# Nanobody substitutions against the UPF0251 protein SANA_04950

The target is the UPF0251 protein SANA_04950 from Bacillota: MPRPRKHRRIGQGPRFGAFGPDGHPDVENVILQLEEMESLRLMDLEHLDQQACAERMGISRTTFQRIYKIARQKVAESIIEGKRLLIEEACSCPQCQEKRNKSTRL

The starting nanobody, numbered sequentially along its chain: QVKLEESGGGLVQAGGSLRLSCAASGRTDEISSMGWFRQTPGKERELVAAIYFFLDITHYADSVKGRFTISRDNAKSTVYLQMNSLKPEDTAVYYCAARLLLSSDYYWGPGTQVTVSS

A model of the two together, with the target as the first chain:
């Protein structure tokens, strides 16, 4: 069977841990979980249908739909309300790493 | 309900190695990530290493980079922490943790003691 050219994994994850307005360090954060980011990649960059995305992630279609809906809402919130989109779980910068090192404090 | 059980802790001399294992059972198809935290008396738990199930991404605390390796059994929800070049400051209770999809909370194991003697 031929391999689809568009269906390849992004290797290591996001290159950057944060996306936000230039020169505005004080804005609120929106945290994008890794599964939420992956749902966007599979749907919007790899152009898989929802069933194929769910199968790739090893979850039910219903669970995938919930994750994808939340992911889109977070991106929209970041853009429309001027908030910083953080992908903390993949980010290795000192601030993100400190937050992850302290994630069990609450 | 997810149950996590650690094994592989113990006493080792500085410079030695240990391999920790964490076996997950229950709702394992809902786990998005697993990792290891450690805690010494009077201090807060700190993240040591994490592995994320949807991407081939691992994370390590700066204090353990190059010495510790986290890995996963592809067929099971079991993760390992290979700890090499151990130092006395690595002495702690090591806890396995898992995060479920659609949740920001962690499930925790009971912990395993690692003691590194001088």
């Amino acid at each position: 069977m031929p391999r689809p050219r568009k269906h390849r994994r992004i290797g290591q994850g996001p290159r950057f841990g944060a996306f936000g307005p230039d020169g505005h360090p004080d804005v609120e954060n929106v945290i994008l979980q890794l599964e939420e980011m992956e749902s966007l990649r599979l749907m919007d960059l790899e152009h898989l249908d929802q069933q194929a995305c769910a199968e790739r992630m090893g979850i039910s279609r219903t669970t995938f739909q919930r994750i994808y809906k939340i992911a889109r809402q977070k991106v929209a919130e970041s853009i429309i309300e001027g908030k910083r989109l953080l992908i903390e779980e993949a980010c290795s910068c000192p601030q993100c790493q400190e937050k992850r090192n302290k994630s069990t404090r609450l | 309900q997810v149950k996590l059980e650690e094994s592989g802790g113990g006493l080792v001399q500085a410079g030695g190695s240990l391999r920790l294992s964490c076996a997950a059972s229950g709702r394992t198809d809902e786990i998005s990530s697993m990792g290891w935290f450690r805690q010494t008396p009077g201090k807060e738990r700190e993240l040591v290493a994490a592995i994320y199930f949807f991407l081939d991404i691992t994370h390590y605390a700066d204090s353990v980079k190059g010495r510790f390796t986290i890995s996963r059994d592809n067929a099971k929800s079991t993760v390992y922490l290979q700890m090499n070049s151990l130092k006395p400051e690595d002495t702690a209770v090591y806890y396995c943790a898992a995060r479920l999809l659609l949740s920001s909370d962690y499930y925790w194991g009971p912990g395993t003691q690692v003691t590194v003697s001088s």

All structures and effects described here are computational predictions, and none has been confirmed by experiment.

## CDR2 and the neighbouring loops

The first variant changes D to K at position 29 (CDR1), L to G at 55 (CDR2) and S to P at 104 (CDR3), and ranks about level with the start. Position 29 has no stable target contact either way. Glycine gives up L55's packing on target E38, and proline loses a marginal touch on target Q33. The pose shifts and framework F37 meets target L106, which may compensate. The starting design stays.

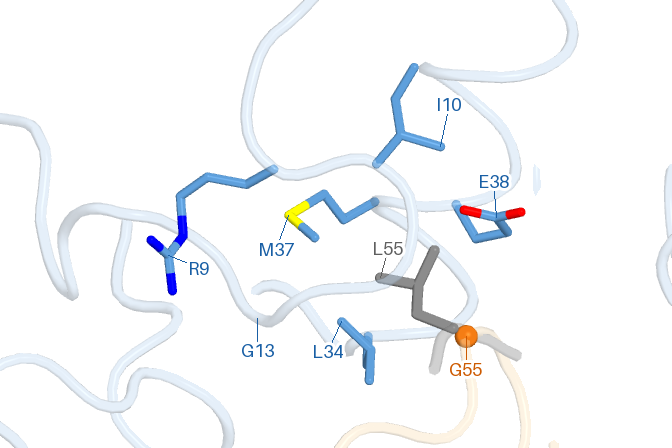
L to G at 55 near target L34 and E38, with old side chains gray, new ones orange and target residues blue. Only one of the repeated predictions is pictured each time, with dashes for its possible hydrogen bonds; only those that persist from model to model count as bonds in the text.

Pairing F to R at position 54 (CDR2) with L to F at 101 (CDR3) ranks far worse. In the starting design, F54 lies against target E35, E38 and M57, and L101 against target E35. The variant has no reliable pose. Arginine might seem a match for those glutamates, but their side chains also offer nonpolar carbon, which may suit a ring better.

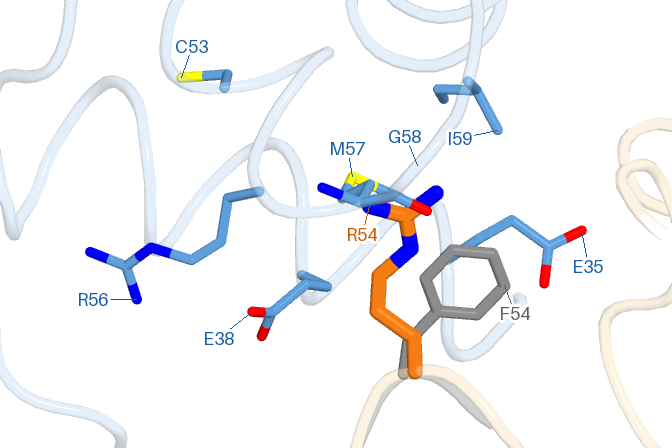
F to R at 54, overlaid on the earlier pose, near target E35, E38 and M57.

With Y to L at position 52 and F to L at 54, both in CDR2, the modelled interface deteriorates sharply. Y52 had packed on target L34 and E89, next to F54's patch. Neither leucine can be placed with confidence. Both keep the loop hydrophobic, so the size and flatness of the rings probably matter too.

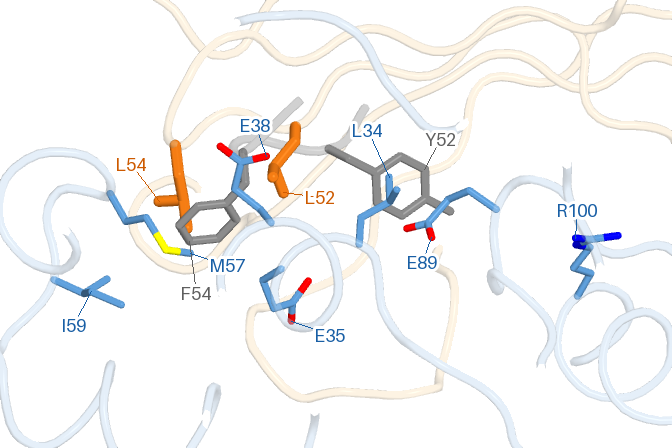
Y to L at 52 and F to L at 54, near target L34, E35, M57 and E89.

Next come Y to K at position 52 and L to E at 102 (CDR3), and predicted affinity falls. The original residues cover target L34 and E89, and target R66 and I67, respectively. Each new charge could in principle find an opposite one there, yet no trustworthy pose emerges. Losing cover over the target's leucine and isoleucine may cost more than charge pairing returns.

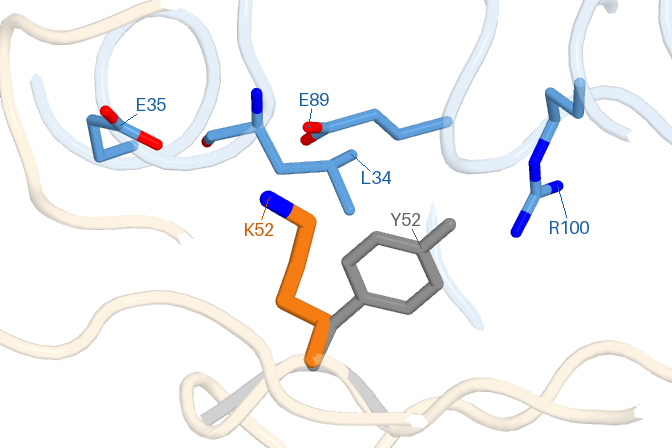
Y to K at 52, overlaid on the earlier pose, near target L34 and E89.

A variant with F to L at position 54 and L to Y at 55 underperforms in silico. Its pose is too uncertain to show what replaces the packing on target E35, E38 and M57. Moving the aromatic ring one place along the loop apparently does not preserve the fit.

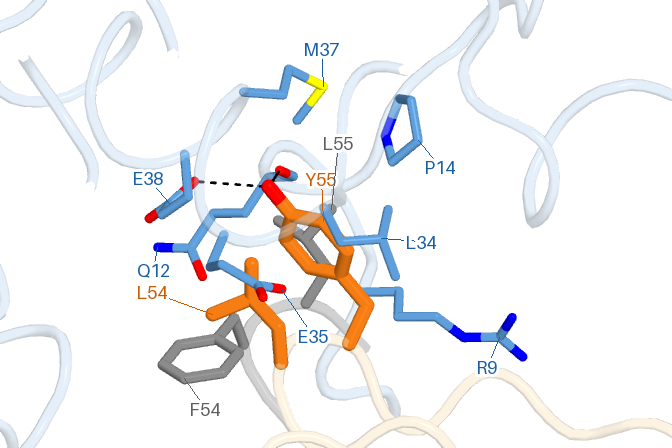
F to L at 54 and L to Y at 55, near target L34, E35 and E38.

## The surfaces around target L34 and I67

Substituting I to F at position 57 (CDR2) and L to F at 101 improves the modelled interface. In a shifted pose, F57 retains isoleucine's contacts with target Q12 and G13 and also reaches L34. F101 stays on target E35 and extends to I59 and I67. Both rings thus find extra hydrophobic surface, though their contributions cannot be separated. This becomes the best design so far, and it suggests that R54 was the problem in the earlier F101 variant.

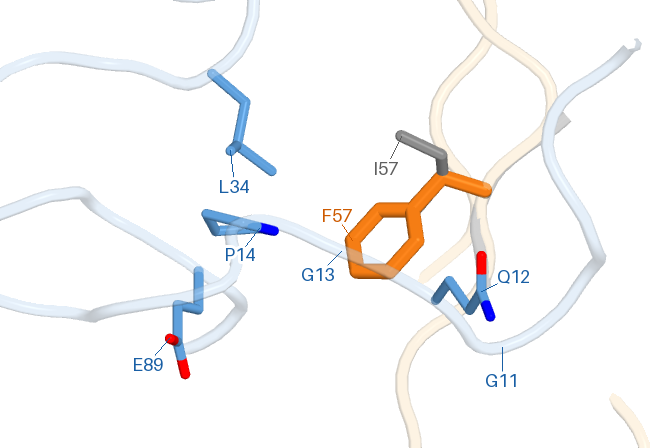
I to F at 57, with the old binder overlaid on the new pose, near target Q12, G13 and L34.

On that background, F to L at position 54 plus L to I at 102 has a strongly negative predicted effect. F54 had covered target L34, E35, E38 and M57, and L102 had rested on target R66 and I67. No dependable pose remains. Isoleucine's different branching could contribute, but L54 recurs in poorly ranked variants and is the likelier cause.

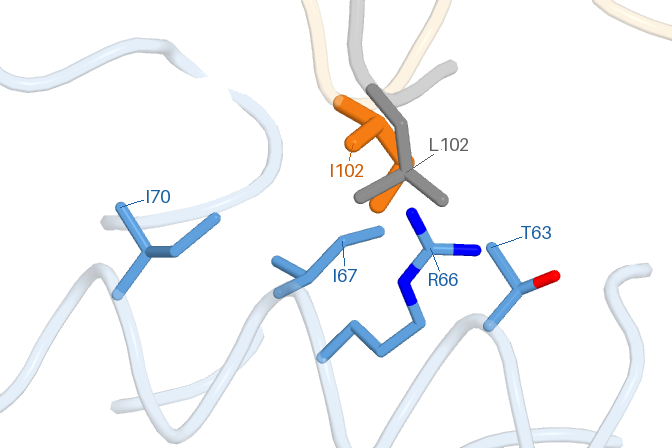
L to I at 102, near target R66, I67 and I70.

Predicted affinity rises with S to A at position 32 (CDR1) and Y to W at 52. Residue 32 only grazes target E35, before and after. The larger tryptophan ring keeps target L34 and E89 and adds E88. Elsewhere, binder R99 gains a salt bridge to target E88, while L55 and H59 pick up packing on target E38 and E89. The contacts point toward position 52 without isolating it. Both substitutions enter the best design so far.

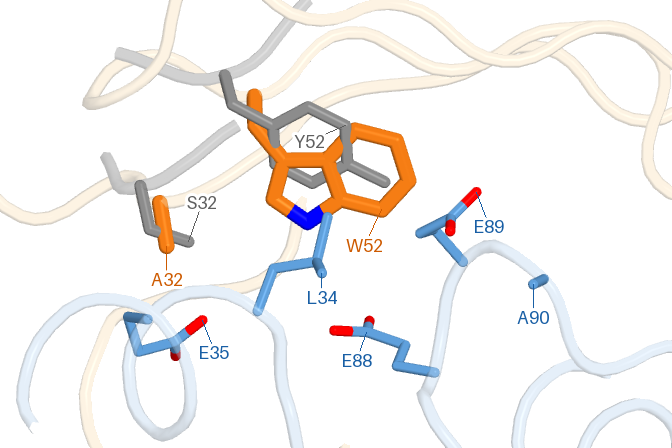
Y to W at 52 and S to A at 32, near target L34, E35, E88 and E89.

## Target Q33, E35 and the E88 loop

Three substitutions, L to I at position 55, R to K at 99 (CDR3) and S to I at 104, leave the ranking essentially unchanged. R99 had packed on and hydrogen-bonded to target Q33 while forming salt bridges with E35 and E88. Lysine keeps only the E35 bridge, and I104 remains peripheral. As the pose shifts, I55 adds target L34, binder D56 forms a backbone hydrogen bond with target G11, and framework L47 meets target R100. These gains may offset the losses. The variant is not kept.

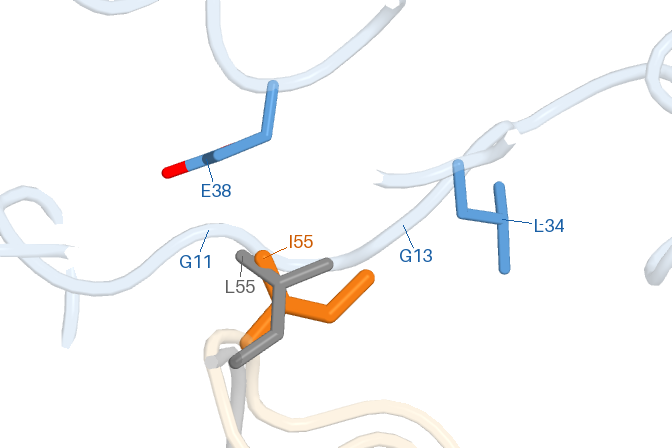
L to I at 55, near target G11, L34 and E38.

The combination of H to A at position 59 (CDR2) and R to H at 99 ranks worse. Alanine loses H59's hydrogen bond to the backbone of target E89 and hardly reaches that residue. H99, shorter than arginine and mostly neutral, still hydrogen-bonds to target Q33 but makes no salt bridge. A new hydrogen bond from binder Y106 to target E88 seems insufficient compensation.

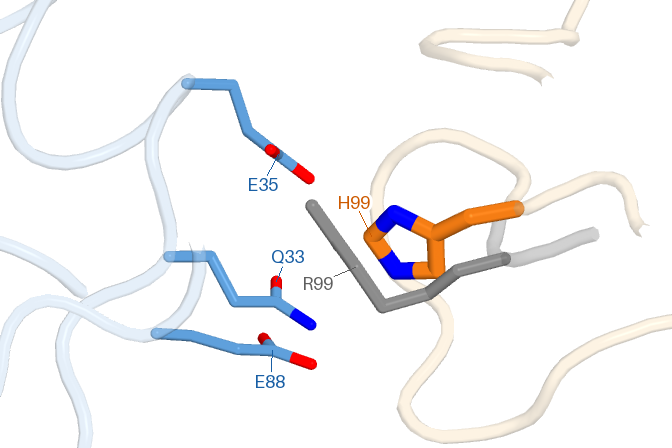
R to H at 99, near target Q33, E35 and E88.

Reverting W to Y at position 52, together with L to I at 55, has a roughly neutral predicted effect. Tyrosine loses target E88 but keeps L34 and hydrogen-bonds to E89. I55 holds target E38 and lets go of G11, and binder R99's bridge to target E88 disappears. Either aromatic therefore looks workable at 52, which cautions against giving tryptophan sole credit earlier. The best design so far retains W52 and L55.

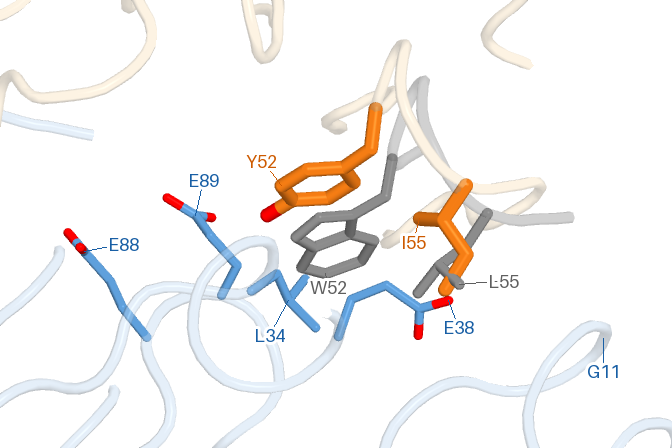
W to Y at 52 and L to I at 55, near target L34, E38, E88 and E89.

Predicted affinity drops steeply with F to D at position 57 and R to G at 99. F57 had spanned target Q12, G13, L34 and E89, and R99 had engaged target Q33, E35 and E88. The model cannot settle on a pose. Adding an acid while removing a base plausibly suits this glutamate-rich surface poorly.

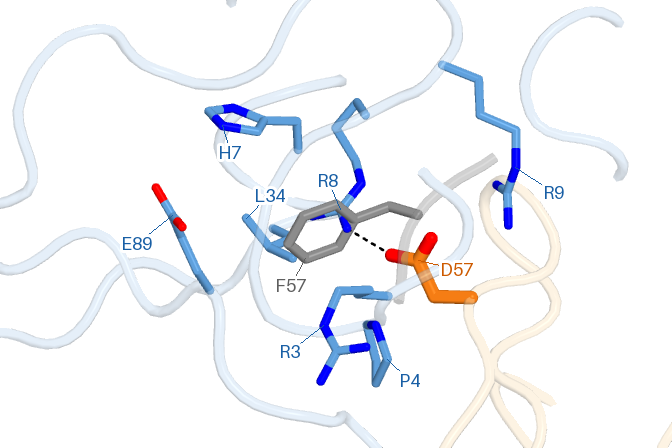
F to D at 57, with target R9, L34 and E89 among the residues drawn.

The variant carrying A to H at position 32 and F to Q at 57 also underperforms by a wide margin, with no credible pose. Histidine may crowd a spot where alanine just brushed target E35, or glutamine may replace the ring poorly against target L34. Nothing here distinguishes these explanations.

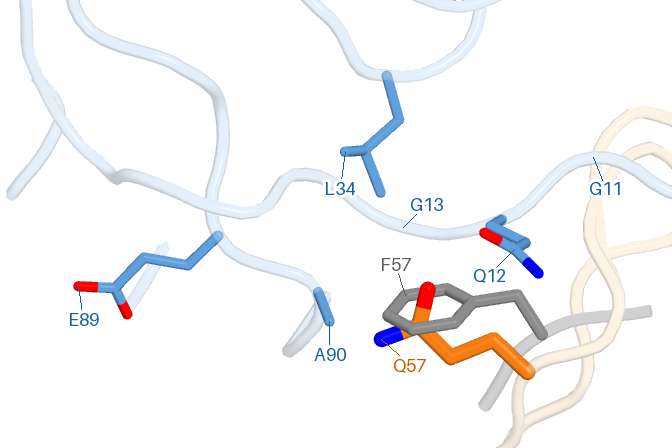
F to Q at 57, near target Q12, G13, L34 and E89.

## The target helices facing CDR2 and CDR3

When F to V at position 54 accompanies D to L at 105 (CDR3), the modelled interface deteriorates. The pose moves, and valine touches target M57 alone, giving up L34, E35 and E38. L105 packs on target Q97, whereas aspartate had only skimmed target S103. That peripheral gain apparently cannot replace the ring's broad coverage.

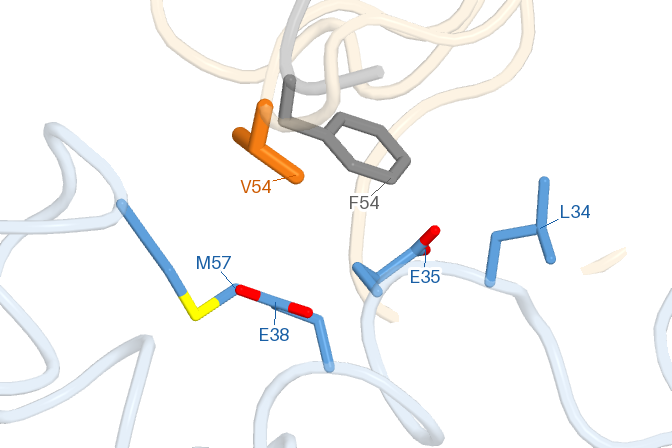
F to V at 54, near target L34, E35, E38 and M57.

Changing R to Y at position 99 and D to S at 105 ranks far worse and leaves the pose unresolved. D105 made little target contact, so suspicion falls on position 99. Tyrosine can donate a hydrogen bond but lacks the charge to pair with target E35 and E88.

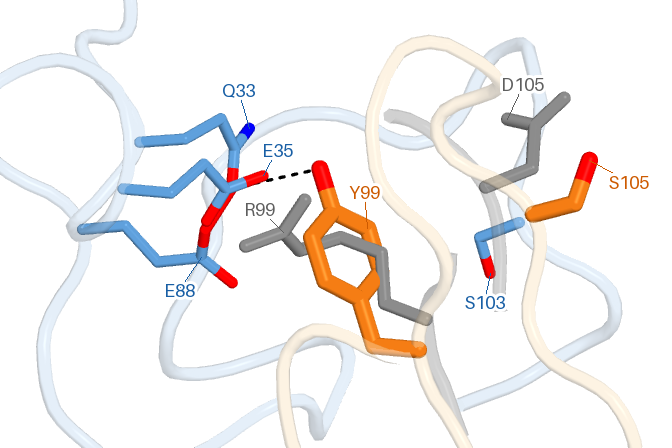
R to Y at 99 and D to S at 105, near target Q33, E35, E88 and S103.

The predicted effect of F to N at position 54, F to Y at 57 and L to F at 100 (CDR3) is negative. N54 trades the ring's packing for a hydrogen bond to the backbone of target M57. Y57 keeps its predecessor's contacts, adds target G11 and hydrogen-bonds to E89, while F100 loses a faint touch on target E35. The shifted pose gives binder L55 and F101 extra packing but breaks binder S103's backbone hydrogen bond to target Q33. Losing F54 probably outweighs the gains.

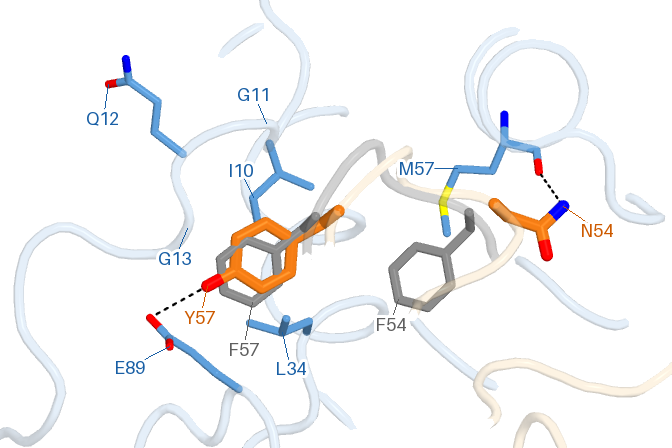
F to Y at 57 and F to N at 54, near target G11, L34, M57 and E89.

With F to R at position 101 and D to L at 105, predicted affinity falls a long way, and the binder cannot be reliably placed. F101 had rested on target E35, I59 and I67. Although a glutamate is close, pressing a charge against those isoleucines is likely to be costly. L105 may also contribute.

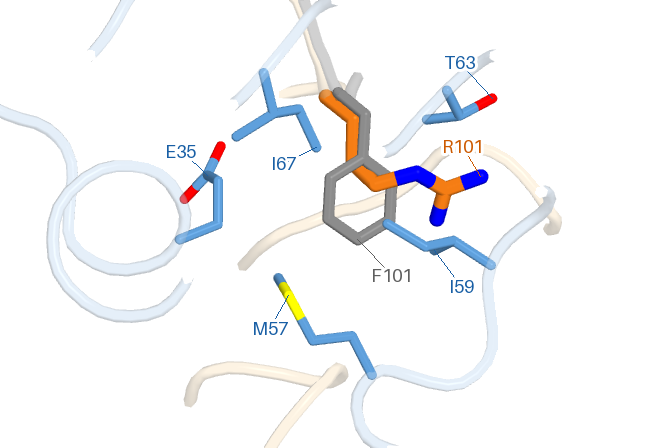
F to R at 101, near target E35, I59 and I67.

A variant combining L to I at position 55, F to K at 57 and L to N at 102 outperforms the best design so far in silico. Where L102 only packed on target R66 and I67, N102 hydrogen-bonds to E36 and R66, makes a backbone hydrogen bond with E35, and packs on I67 and I70. I55 keeps target E38 but not G11. K57 keeps only target L34, presumably through its long hydrocarbon stem. The pose shifts, bringing binder L47, W52 and H59 onto target A90 as the latter two leave E89. The asparagine's polar network is a plausible source of the gain, but it is not tested alone. All three substitutions are kept.

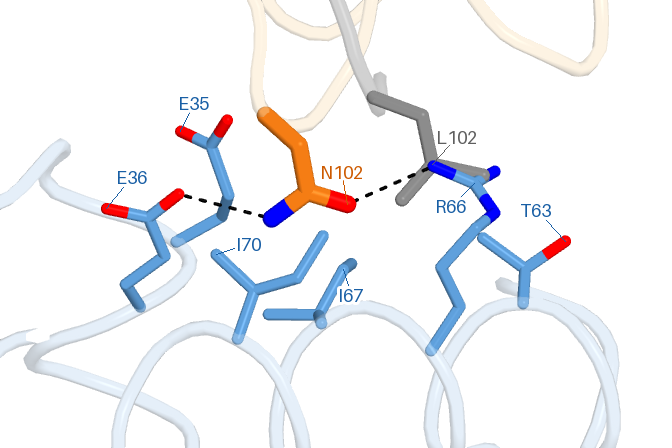
L to N at 102, near target E35, E36, R66, I67 and I70.

## What this target wants from a binder

That last variant is the best overall and ranks far better than the start, with a moderately confident predicted interface. It carries A32, W52, I55, K57, F101 and N102.

Final sequence: QVKLEESGGGLVQAGGSLRLSCAASGRTDEIASMGWFRQTPGKERELVAAIWFFIDKTHYADSVKGRFTISRDNAKSTVYLQMNSLKPEDTAVYYCAARLFNSSDYYWGPGTQVTVSS

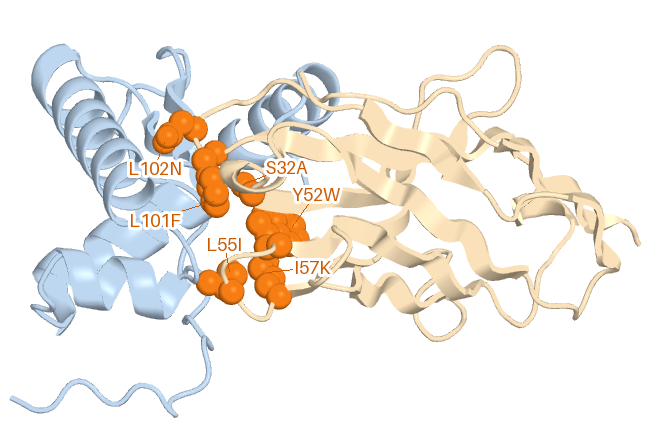
The final complex, with the target pale blue, the binder pale orange and side chains that differ from the start as orange spheres.

The predictions favor aromatic packing around target L34 and E35, supported by polar contacts, though every inference rests on combined substitutions. Binder position 54 has the most consistent preference: phenylalanine against target L34, E35 and M57, since every variant replacing it ranks worse. Position 52 suits tryptophan or tyrosine between target L34 and the E88 loop, and position 101 suits phenylalanine over target I59 and I67.

At binder position 99, the predictions favor a long, positive side chain reaching target E35, with arginine also able to reach E88. Asparagine at 102 fits the mixed surface of target E36, R66, I67 and I70. Position 57 accommodates phenylalanine or lysine against target L34, and 55 appears permissive.

The choices to avoid, on these predictions, are non-aromatic residues at 52 and 54, uncharged residues at 99, aspartate or glutamine at 57, and arginine at 101. A nearby opposite charge on the target is not reason enough to give up a well-packed ring.